# Designing a minibinder against a mosquito translation initiation inhibitor

A tyrosine sits on a short stretch of helix, beside a strand whose backbone is open to pairing. This site belongs to a translation initiation inhibitor from Aedes albopictus, and the binder is a 79-residue miniprotein.

Target sequence: MASIVRKVVNTDKCPKVPAPFNQAVVAGQTVYCSGIMGMELGSLKLVNGGAGPEAAKALENLAVLLEAAGSSLANVVKTIILLTDIKDYGVVNDEYRKVFSDSFPARTCFAVKSLPMGASVEIEAIALAGNVVHTSTKLNSKM

Starting binder: SDNEAEYEGLTPSEKDNKAAAKMLYAQVKVYVAQSDSELARILLSQVKTALEQGDTDRAFDLVEEILADLGIDAIRIPQ

In silico complex, binder last:
């Protein structure tokens, strides 16, 4: 029986905070990302402008993390979006559509009471590492 | 069912918010029905009125007031 690889991923190209979690963990072919906020790499502060700019930056940070994990935004299969204000749903979707324009991942979205650092949005993703074949057709063989 | 004229002239963001507000109304209606809160029932009727008037921002504000009154700290936004 072959072992299943569990690989820790942390990259200096993404904001890092000292905390008891890794930026991502790869288990076999699946990448599990920690929740990501719209933080600037150098300052480690949230970008200005609220949920839209924060979502754009969070997705940018996610792309960098996924590449470090041997994946990409194109290989994301599931996202979880956390908002602190229901009114931000549409502007976050605008940024989300720019990133996932070819094929949307499965998704869950919550409005929650608060997020760390007073963030307006947090994005968690699950993705596939390696070479991925994408299909959108539902065809069955008939005999 | 939604009227196409109802969405005319809205940005994608505004369309998403309007659709979400309608779905959240249906969701919080269930929570309000399960509670004994007179305030939540009054707020729920105001959500319906706001939606009928096309005032999505007010509908969201009222939904948040209902959630606070009922002690609900998180809500799924329907996909």
């Amino acid at each position: 029986m072959a072992s299943i690889v569990r690989k820790v991923v942390n990259t200096d190209k993404c904001p890092k905070v000292p905390a008891p979690f890794n930026q991502a963990v790869v288990a076999g072919q699946t990448v599990y990302c920690s929740g990501i906020m719209g933080m600037e790499l150098g300052s480690l502060k949230l970008v200005n402008g609220g949920a839209g700019p924060e979502a754009a930056k969070a997705l940018e940070n996610l792309a960098v993390l996924l590449e470090a994990a041997g994946s990409s935004l194109a290989n994301v299969v599931k996202t979880i979006i956390l908002l602190t204000d229901i009114k931000d749903y549409g502007v976050v979707n605008d940024e989300y559509r720019k990133v996932f324009s070819d094929s949307f991942p499965a998704r869950t979205c919550f409005a929650v009471k608060s997020l760390p650092m007073g963030a307006s949005v947090e994005i968690e993703a699950i993705a596939l590492a390696g070479n991925v074949v994408h299909t959108s057709t539902k065809l069955n063989s008939k005999m | 069912s939604d009227n196409e004229a109802e969405y005319e002239g809205l940005t994608p963001s505004e369309k998403d918010n309007k659709a979400a507000a309608k779905m959240l109304y249906a969701q919080v209606k269930v929570y309000v029905a399960q509670s004994d809160s007179e305030l939540a029932r009054i707020l729920l009727s105001q959500v319906k009125t706001a939606l009928e008037q096309g005032d999505t921002d007010r509908a969201f504000d009222l939904v948040e007031e209902i959630l606070a009154d009922l002690g609900i700290d998180a809500i799924r936004i329907p996909q």

Every structure and every effect on binding described here comes from computation, with no experiment behind it.

The binder's first and third helices meet the target's helical segment around I86, K87 and Y89, while a strand near its C-terminus runs along target C109 to K113. Each design makes replacements in the parent sequence, the best binder found up to that point.

## The first helix and the paired strand

What does D16->F do in the binder's first helix?

Result: Predicted binding is reduced. The aspartate hydrogen-bonds to target N93 and forms a salt bridge with R97. Phenylalanine lies against both, and against Y89 and G90, but its ring can make neither polar bond.

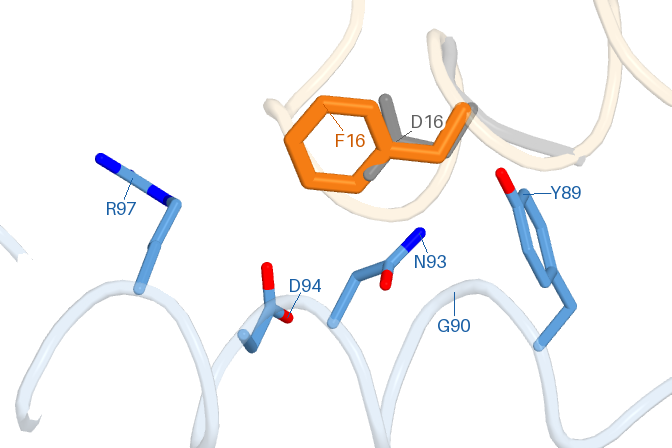
D16->F near target Y89, N93 and R97, with the old side chain gray, the new one orange and target residues blue. Here and below, any dashes link polar atoms that lie close in one sampled model; the text follows the consensus of the predictions, so the two can differ.

How does I75->L fare in the binder's strand?

Result: This design is expected to be a weaker binder. The backbone hydrogen bond to target A111 survives, but binder L24 leaves target I86 and binder A74 leaves target V112. Isoleucine's branching near the backbone may hold the strand better.

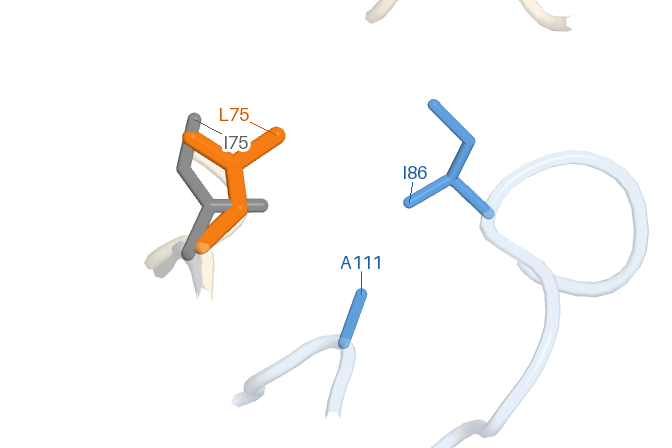
I75->L with target I86 and A111.

What about its neighbor, with A74->L?

Result: Predicted binding is essentially unchanged. Leucine reaches target F110 as well as V112, while binder E64 loses its hydrogen bond to the target I86 backbone. These effects may cancel, and the parent sequence stays.

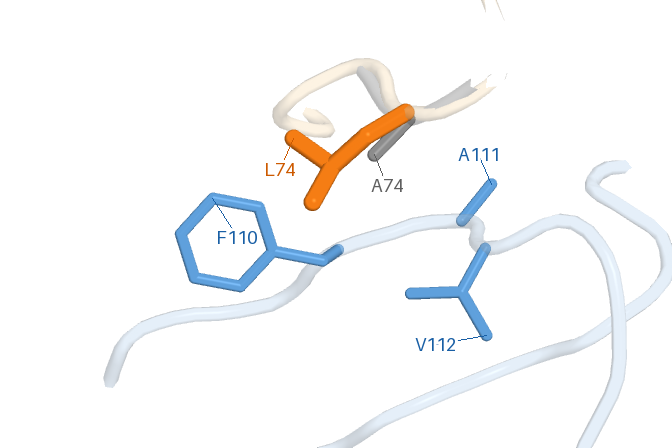
A74->L beside target F110 and V112.

What follows from the charge reversal R76->E?

Result: The binder is predicted to bind more tightly, and this becomes the parent sequence. Both side chains rest on target F110. Binder Q79 gains contact with target T108, while binder I77 leaves F110. No new salt bridge appears, but a negative charge may suit a target strand flanked by R107 and K113.

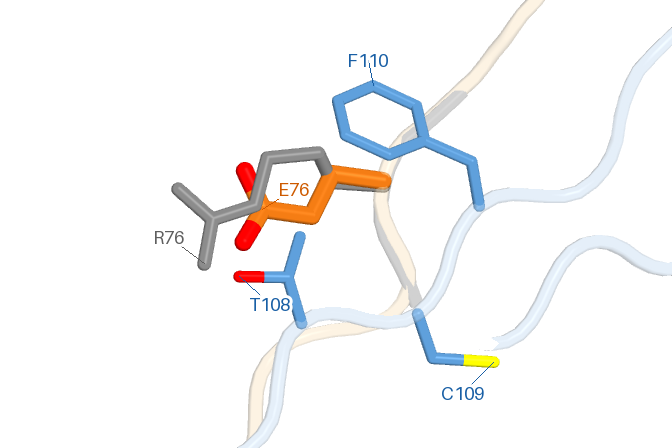
R76->E with target T108, C109 and F110.

What happens with D16->S/A74->L?

Result: Predicted binding is much weaker. Serine hydrogen-bonds to target R97 but gives up the salt bridge and the contacts with Y89 and N93. Leucine touches target F110 in place of V112. Since A74->L alone was neutral in the earlier parent, losing the aspartate is the likelier cause.

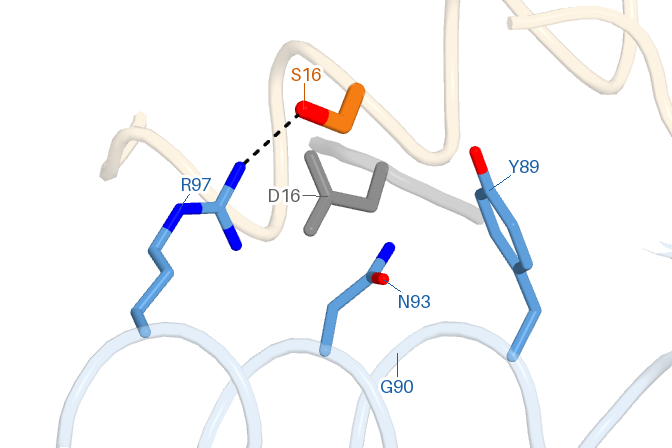
D16->S near target Y89, N93 and R97.

## The tail and the helical contacts

How does the binder respond to D57->E/Q79->R?

Result: It is predicted to bind far more weakly. Position 57 touches target K87 either way. Binder Q79 hydrogen-bonds to target Y89 and R107 and lies against R107 and T108, whereas arginine keeps only a backbone bond to Y89. Repulsion from R107 is plausible, though the replacements are not tested separately.

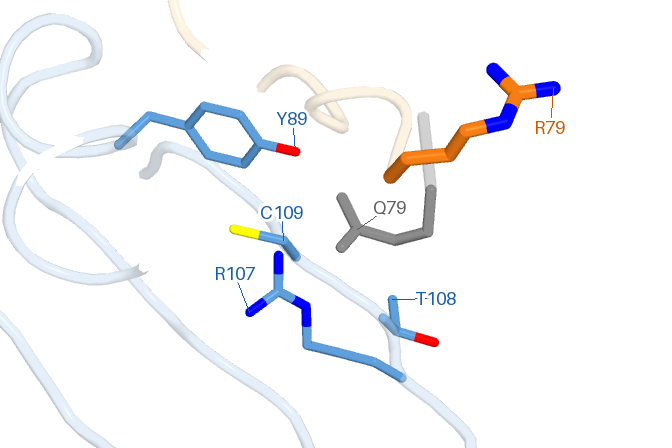
Q79->R with target Y89, R107 and T108.

What does E76->I do opposite the target's F110?

Result: Predicted binding is sharply reduced. Isoleucine still touches the ring, but binder L24 loses target I86 and binder Q79 loses target T108. Hydrophobic contact with F110 appears not to be enough here.

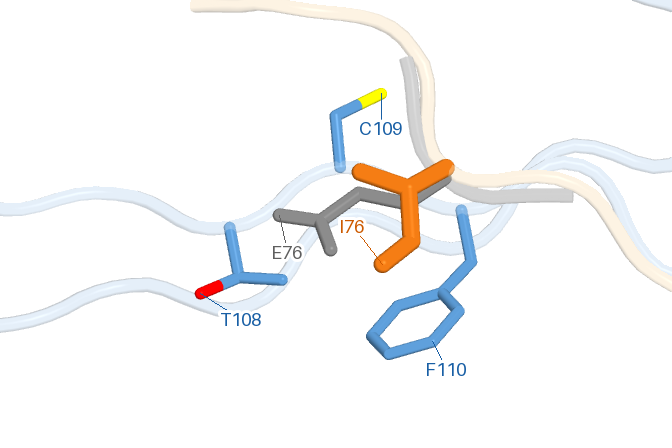
E76->I beside target T108, C109 and F110.

What comes of S13->A/F60->L, one replacement in each contacting helix?

Result: Predicted binding is improved, and both pass into the parent sequence. Alanine trades serine's hydrogen bond to the target V91 backbone for close packing on V91, keeping G90. Leucine covers target I86 and K87 as phenylalanine did, and binder N17 gains a bond to the K87 backbone. The helices may settle more snugly, but neither replacement can be credited alone.

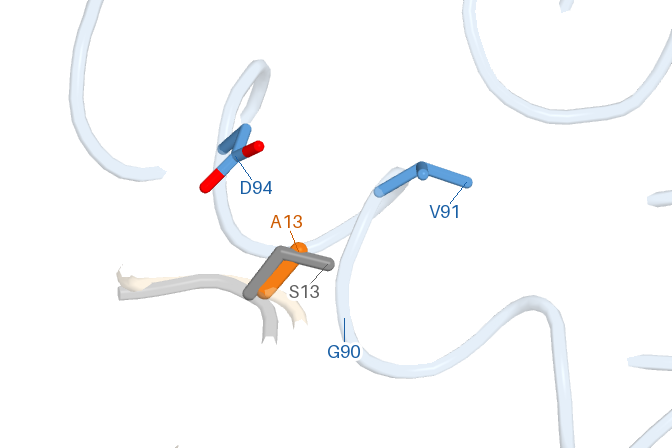
S13->A with target G90, V91 and D94.

How does E76->K/P78->N affect the strand and tail?

Result: A weaker binder is expected. Lysine stays on target F110, and position 78 only grazes the target before and after. Binder Q79, however, loses its hold on target Y89 and R107. The returning positive charge or the loss of proline's stiffness could be responsible.

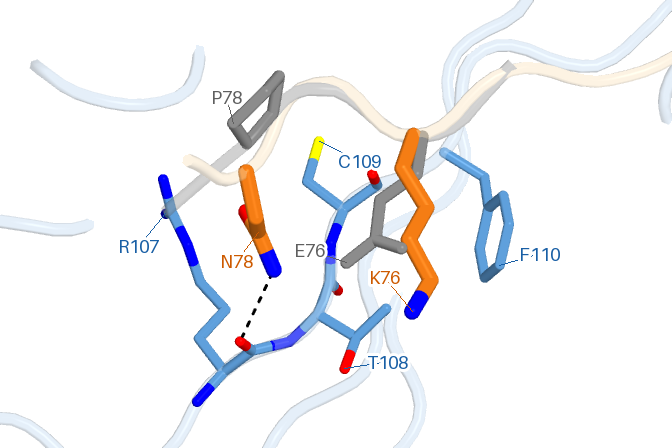
E76->K/P78->N along target R107 to F110.

## The face of the target's helix

What is the effect of D16->K?

Result: Predicted binding is greatly reduced, and no reliable bound arrangement emerges. Lysine would put a positive charge where aspartate pairs with target R97, probably turning attraction into repulsion.

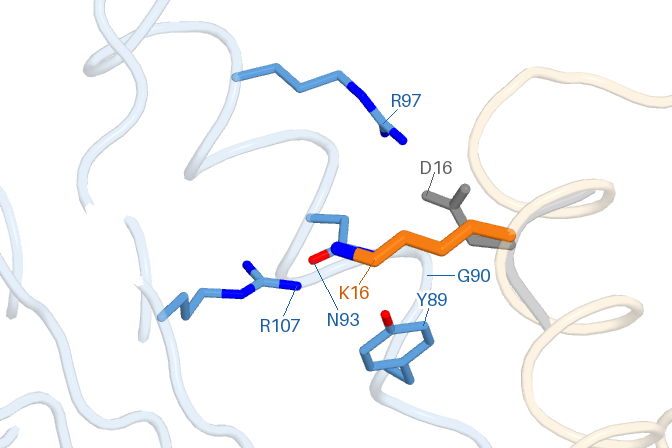
D16->K, overlaid on the parent's pose, with target Y89, N93 and R97.

And D16->E/I77->T?

Result: Predicted binding is far weaker, with the binder's placement left uncertain. Glutamate keeps the charge but lengthens the reach to target N93 and R97. Threonine shrinks a hydrophobic side chain that sits on target Y89 and C109. Either change could be at fault.

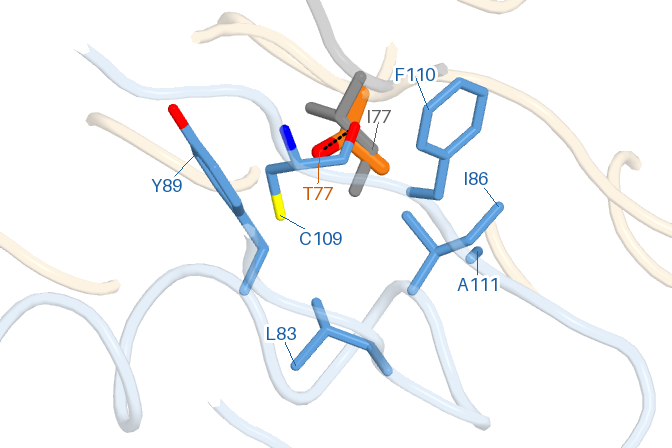
I77->T with target Y89, C109 and F110.

What does A20->F do against the target's tyrosine?

Result: The design is expected to be a much weaker binder. Phenylalanine touches target I86 in addition to Y89, but binder L24 comes off I86 and binder Q79 loses its bond to Y89. The ring seems to crowd out its neighbors.

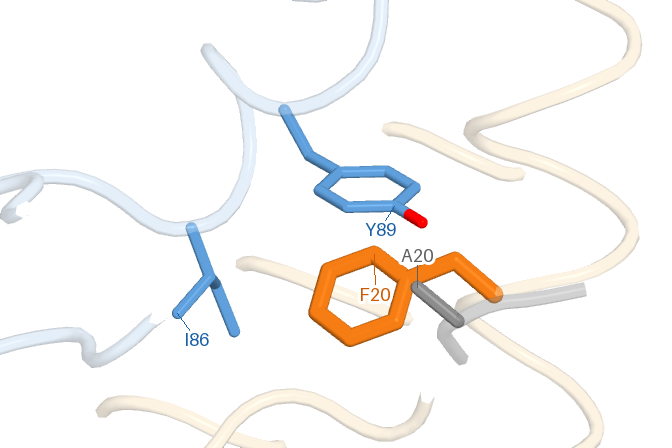
A20->F beside target I86 and Y89.

How does A13->P/L60->K fare?

Result: Predicted binding is reduced severely, and the complex cannot be modelled with confidence. Proline may distort the helix where it meets target G90 and V91, while lysine would bring a positive charge against target I86 and K87. Their effects cannot be separated.

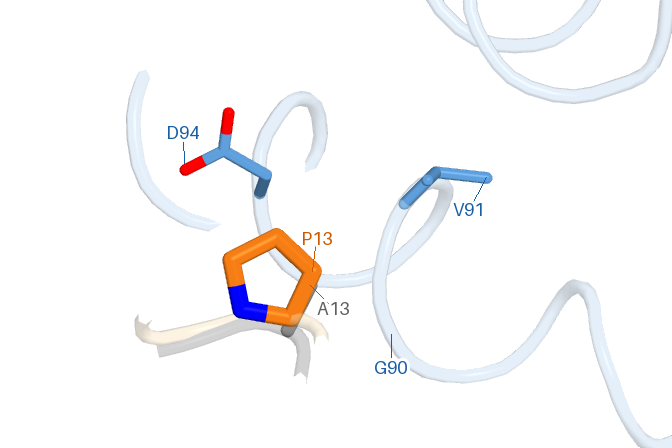
A13->P with target G90, V91 and D94.

## Around the target's D85 and K87

What changes with E64->Q in the binder's third helix?

Result: Predicted binding is stronger, and the parent sequence takes on the glutamine. Glutamate sits close to the like charge of target D85. Glutamine hydrogen-bonds to D85 instead, and keeps both the packing and the backbone bond at target I86. This apparently outweighs the loss of binder D73's salt bridge with target K113.

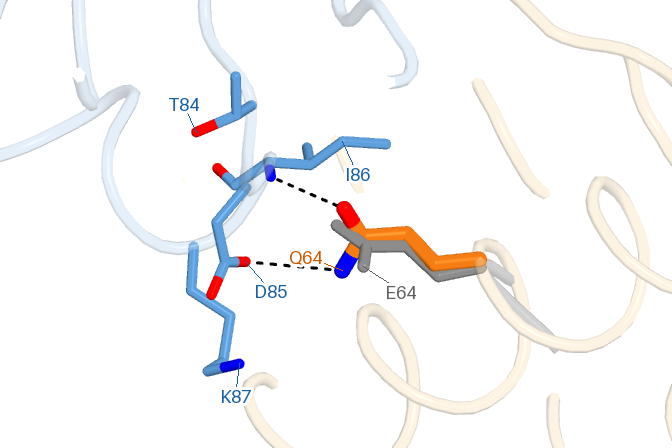
E64->Q with target D85, I86 and K87.

What happens with N17->W?

Result: The binder is predicted to bind much more weakly. Asparagine bonds to the backbone at target K87 and G90. Tryptophan keeps the K87 bond and leans on that residue, but loses G90. Salt bridges gained by binder D57 and D73 do not compensate, suggesting that a compact polar side chain fits better.

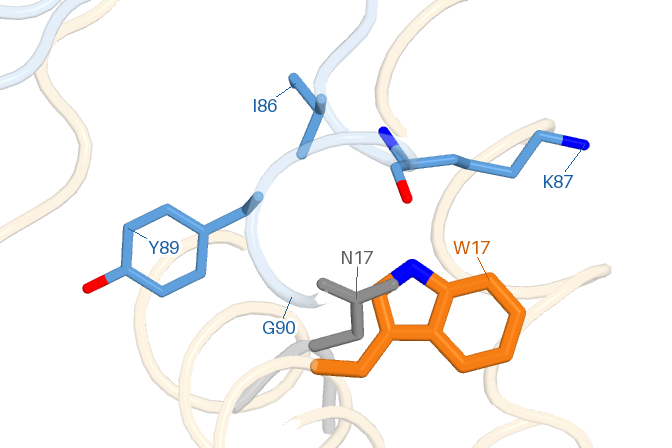
N17->W near target K87, Y89 and G90.

## The strand and the first helix again

What does I75->T do?

Result: Predicted binding is weaker. The backbone bond to target A111 persists, with small shifts around binder I77 and Q79, so the contacts explain little. Threonine branches as isoleucine does, and leucine is similarly hydrophobic, so this position may need both properties together.

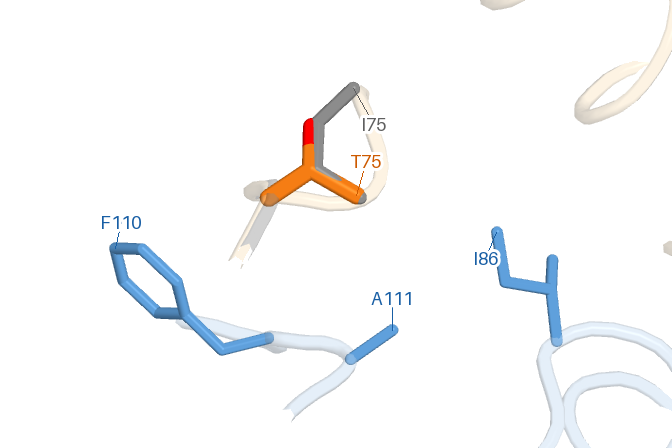
I75->T with target I86, F110 and A111.

How does D16->Q compare with the parent sequence?

Result: Predicted binding is strongly reduced. Glutamine preserves the packing on target Y89 and N93 and the hydrogen bond to N93, but has no salt bridge with R97. This points to the importance of the charge. Phenylalanine's broader packing may be why it cost less in the starting binder.

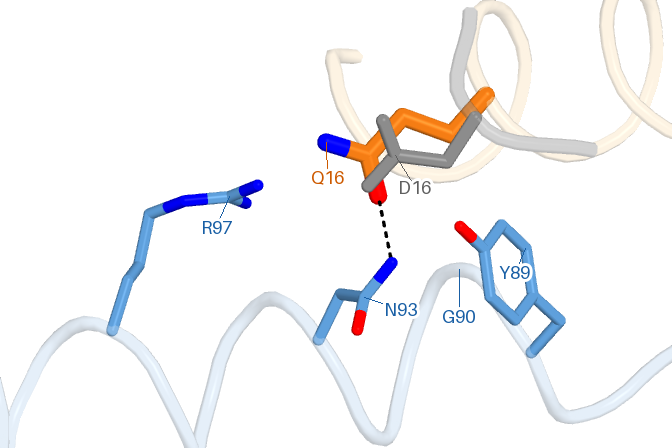
D16->Q with target Y89, N93 and R97.

## What the target asks of a binder

The best design carries S13->A/F60->L/E64->Q/R76->E. It is predicted to bind far more tightly than the starting binder, through a confidently modelled interface.

Final binder: SDNEAEYEGLTPAEKDNKAAAKMLYAQVKVYVAQSDSELARILLSQVKTALEQGDTDRALDLVQEILADLGIDAIEIPQ

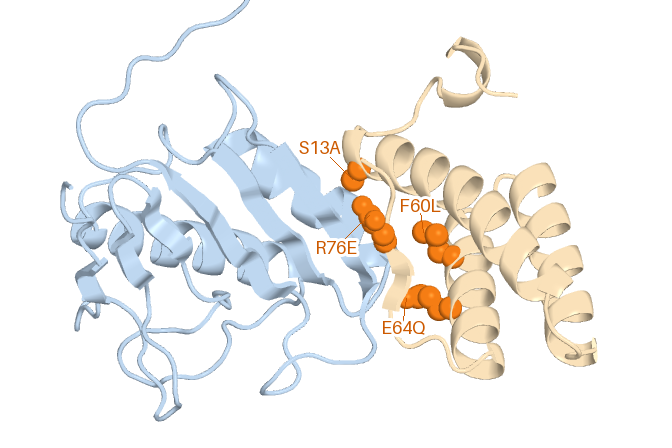
The final complex, with the target pale blue, the binder pale orange and side chains that differ from the start as orange spheres.

On the target's helical segment, the predictions favor aspartate at binder position 16 to engage N93 and R97, a compact asparagine at 17 to bond to the backbone, and a small residue at 20 against Y89. Alanine at 13 and leucine at 60 are favored as a pair, covering target G90, V91, I86 and K87. Beside target D85, neutral glutamine at 64 is preferred to an acid.

Along the target's strand, the predictions favor backbone pairing through binder positions 73, 75 and 77, with isoleucine at 75 and glutamate at 76. The best design also keeps I77 on target Y89 and C109, and Q79 bonded to Y89 and R107. The predictions argue against aromatic bulk at 17 or 20, removing the charge at 16 or 76, and placing positive side chains near target R97 or, less certainly, R107.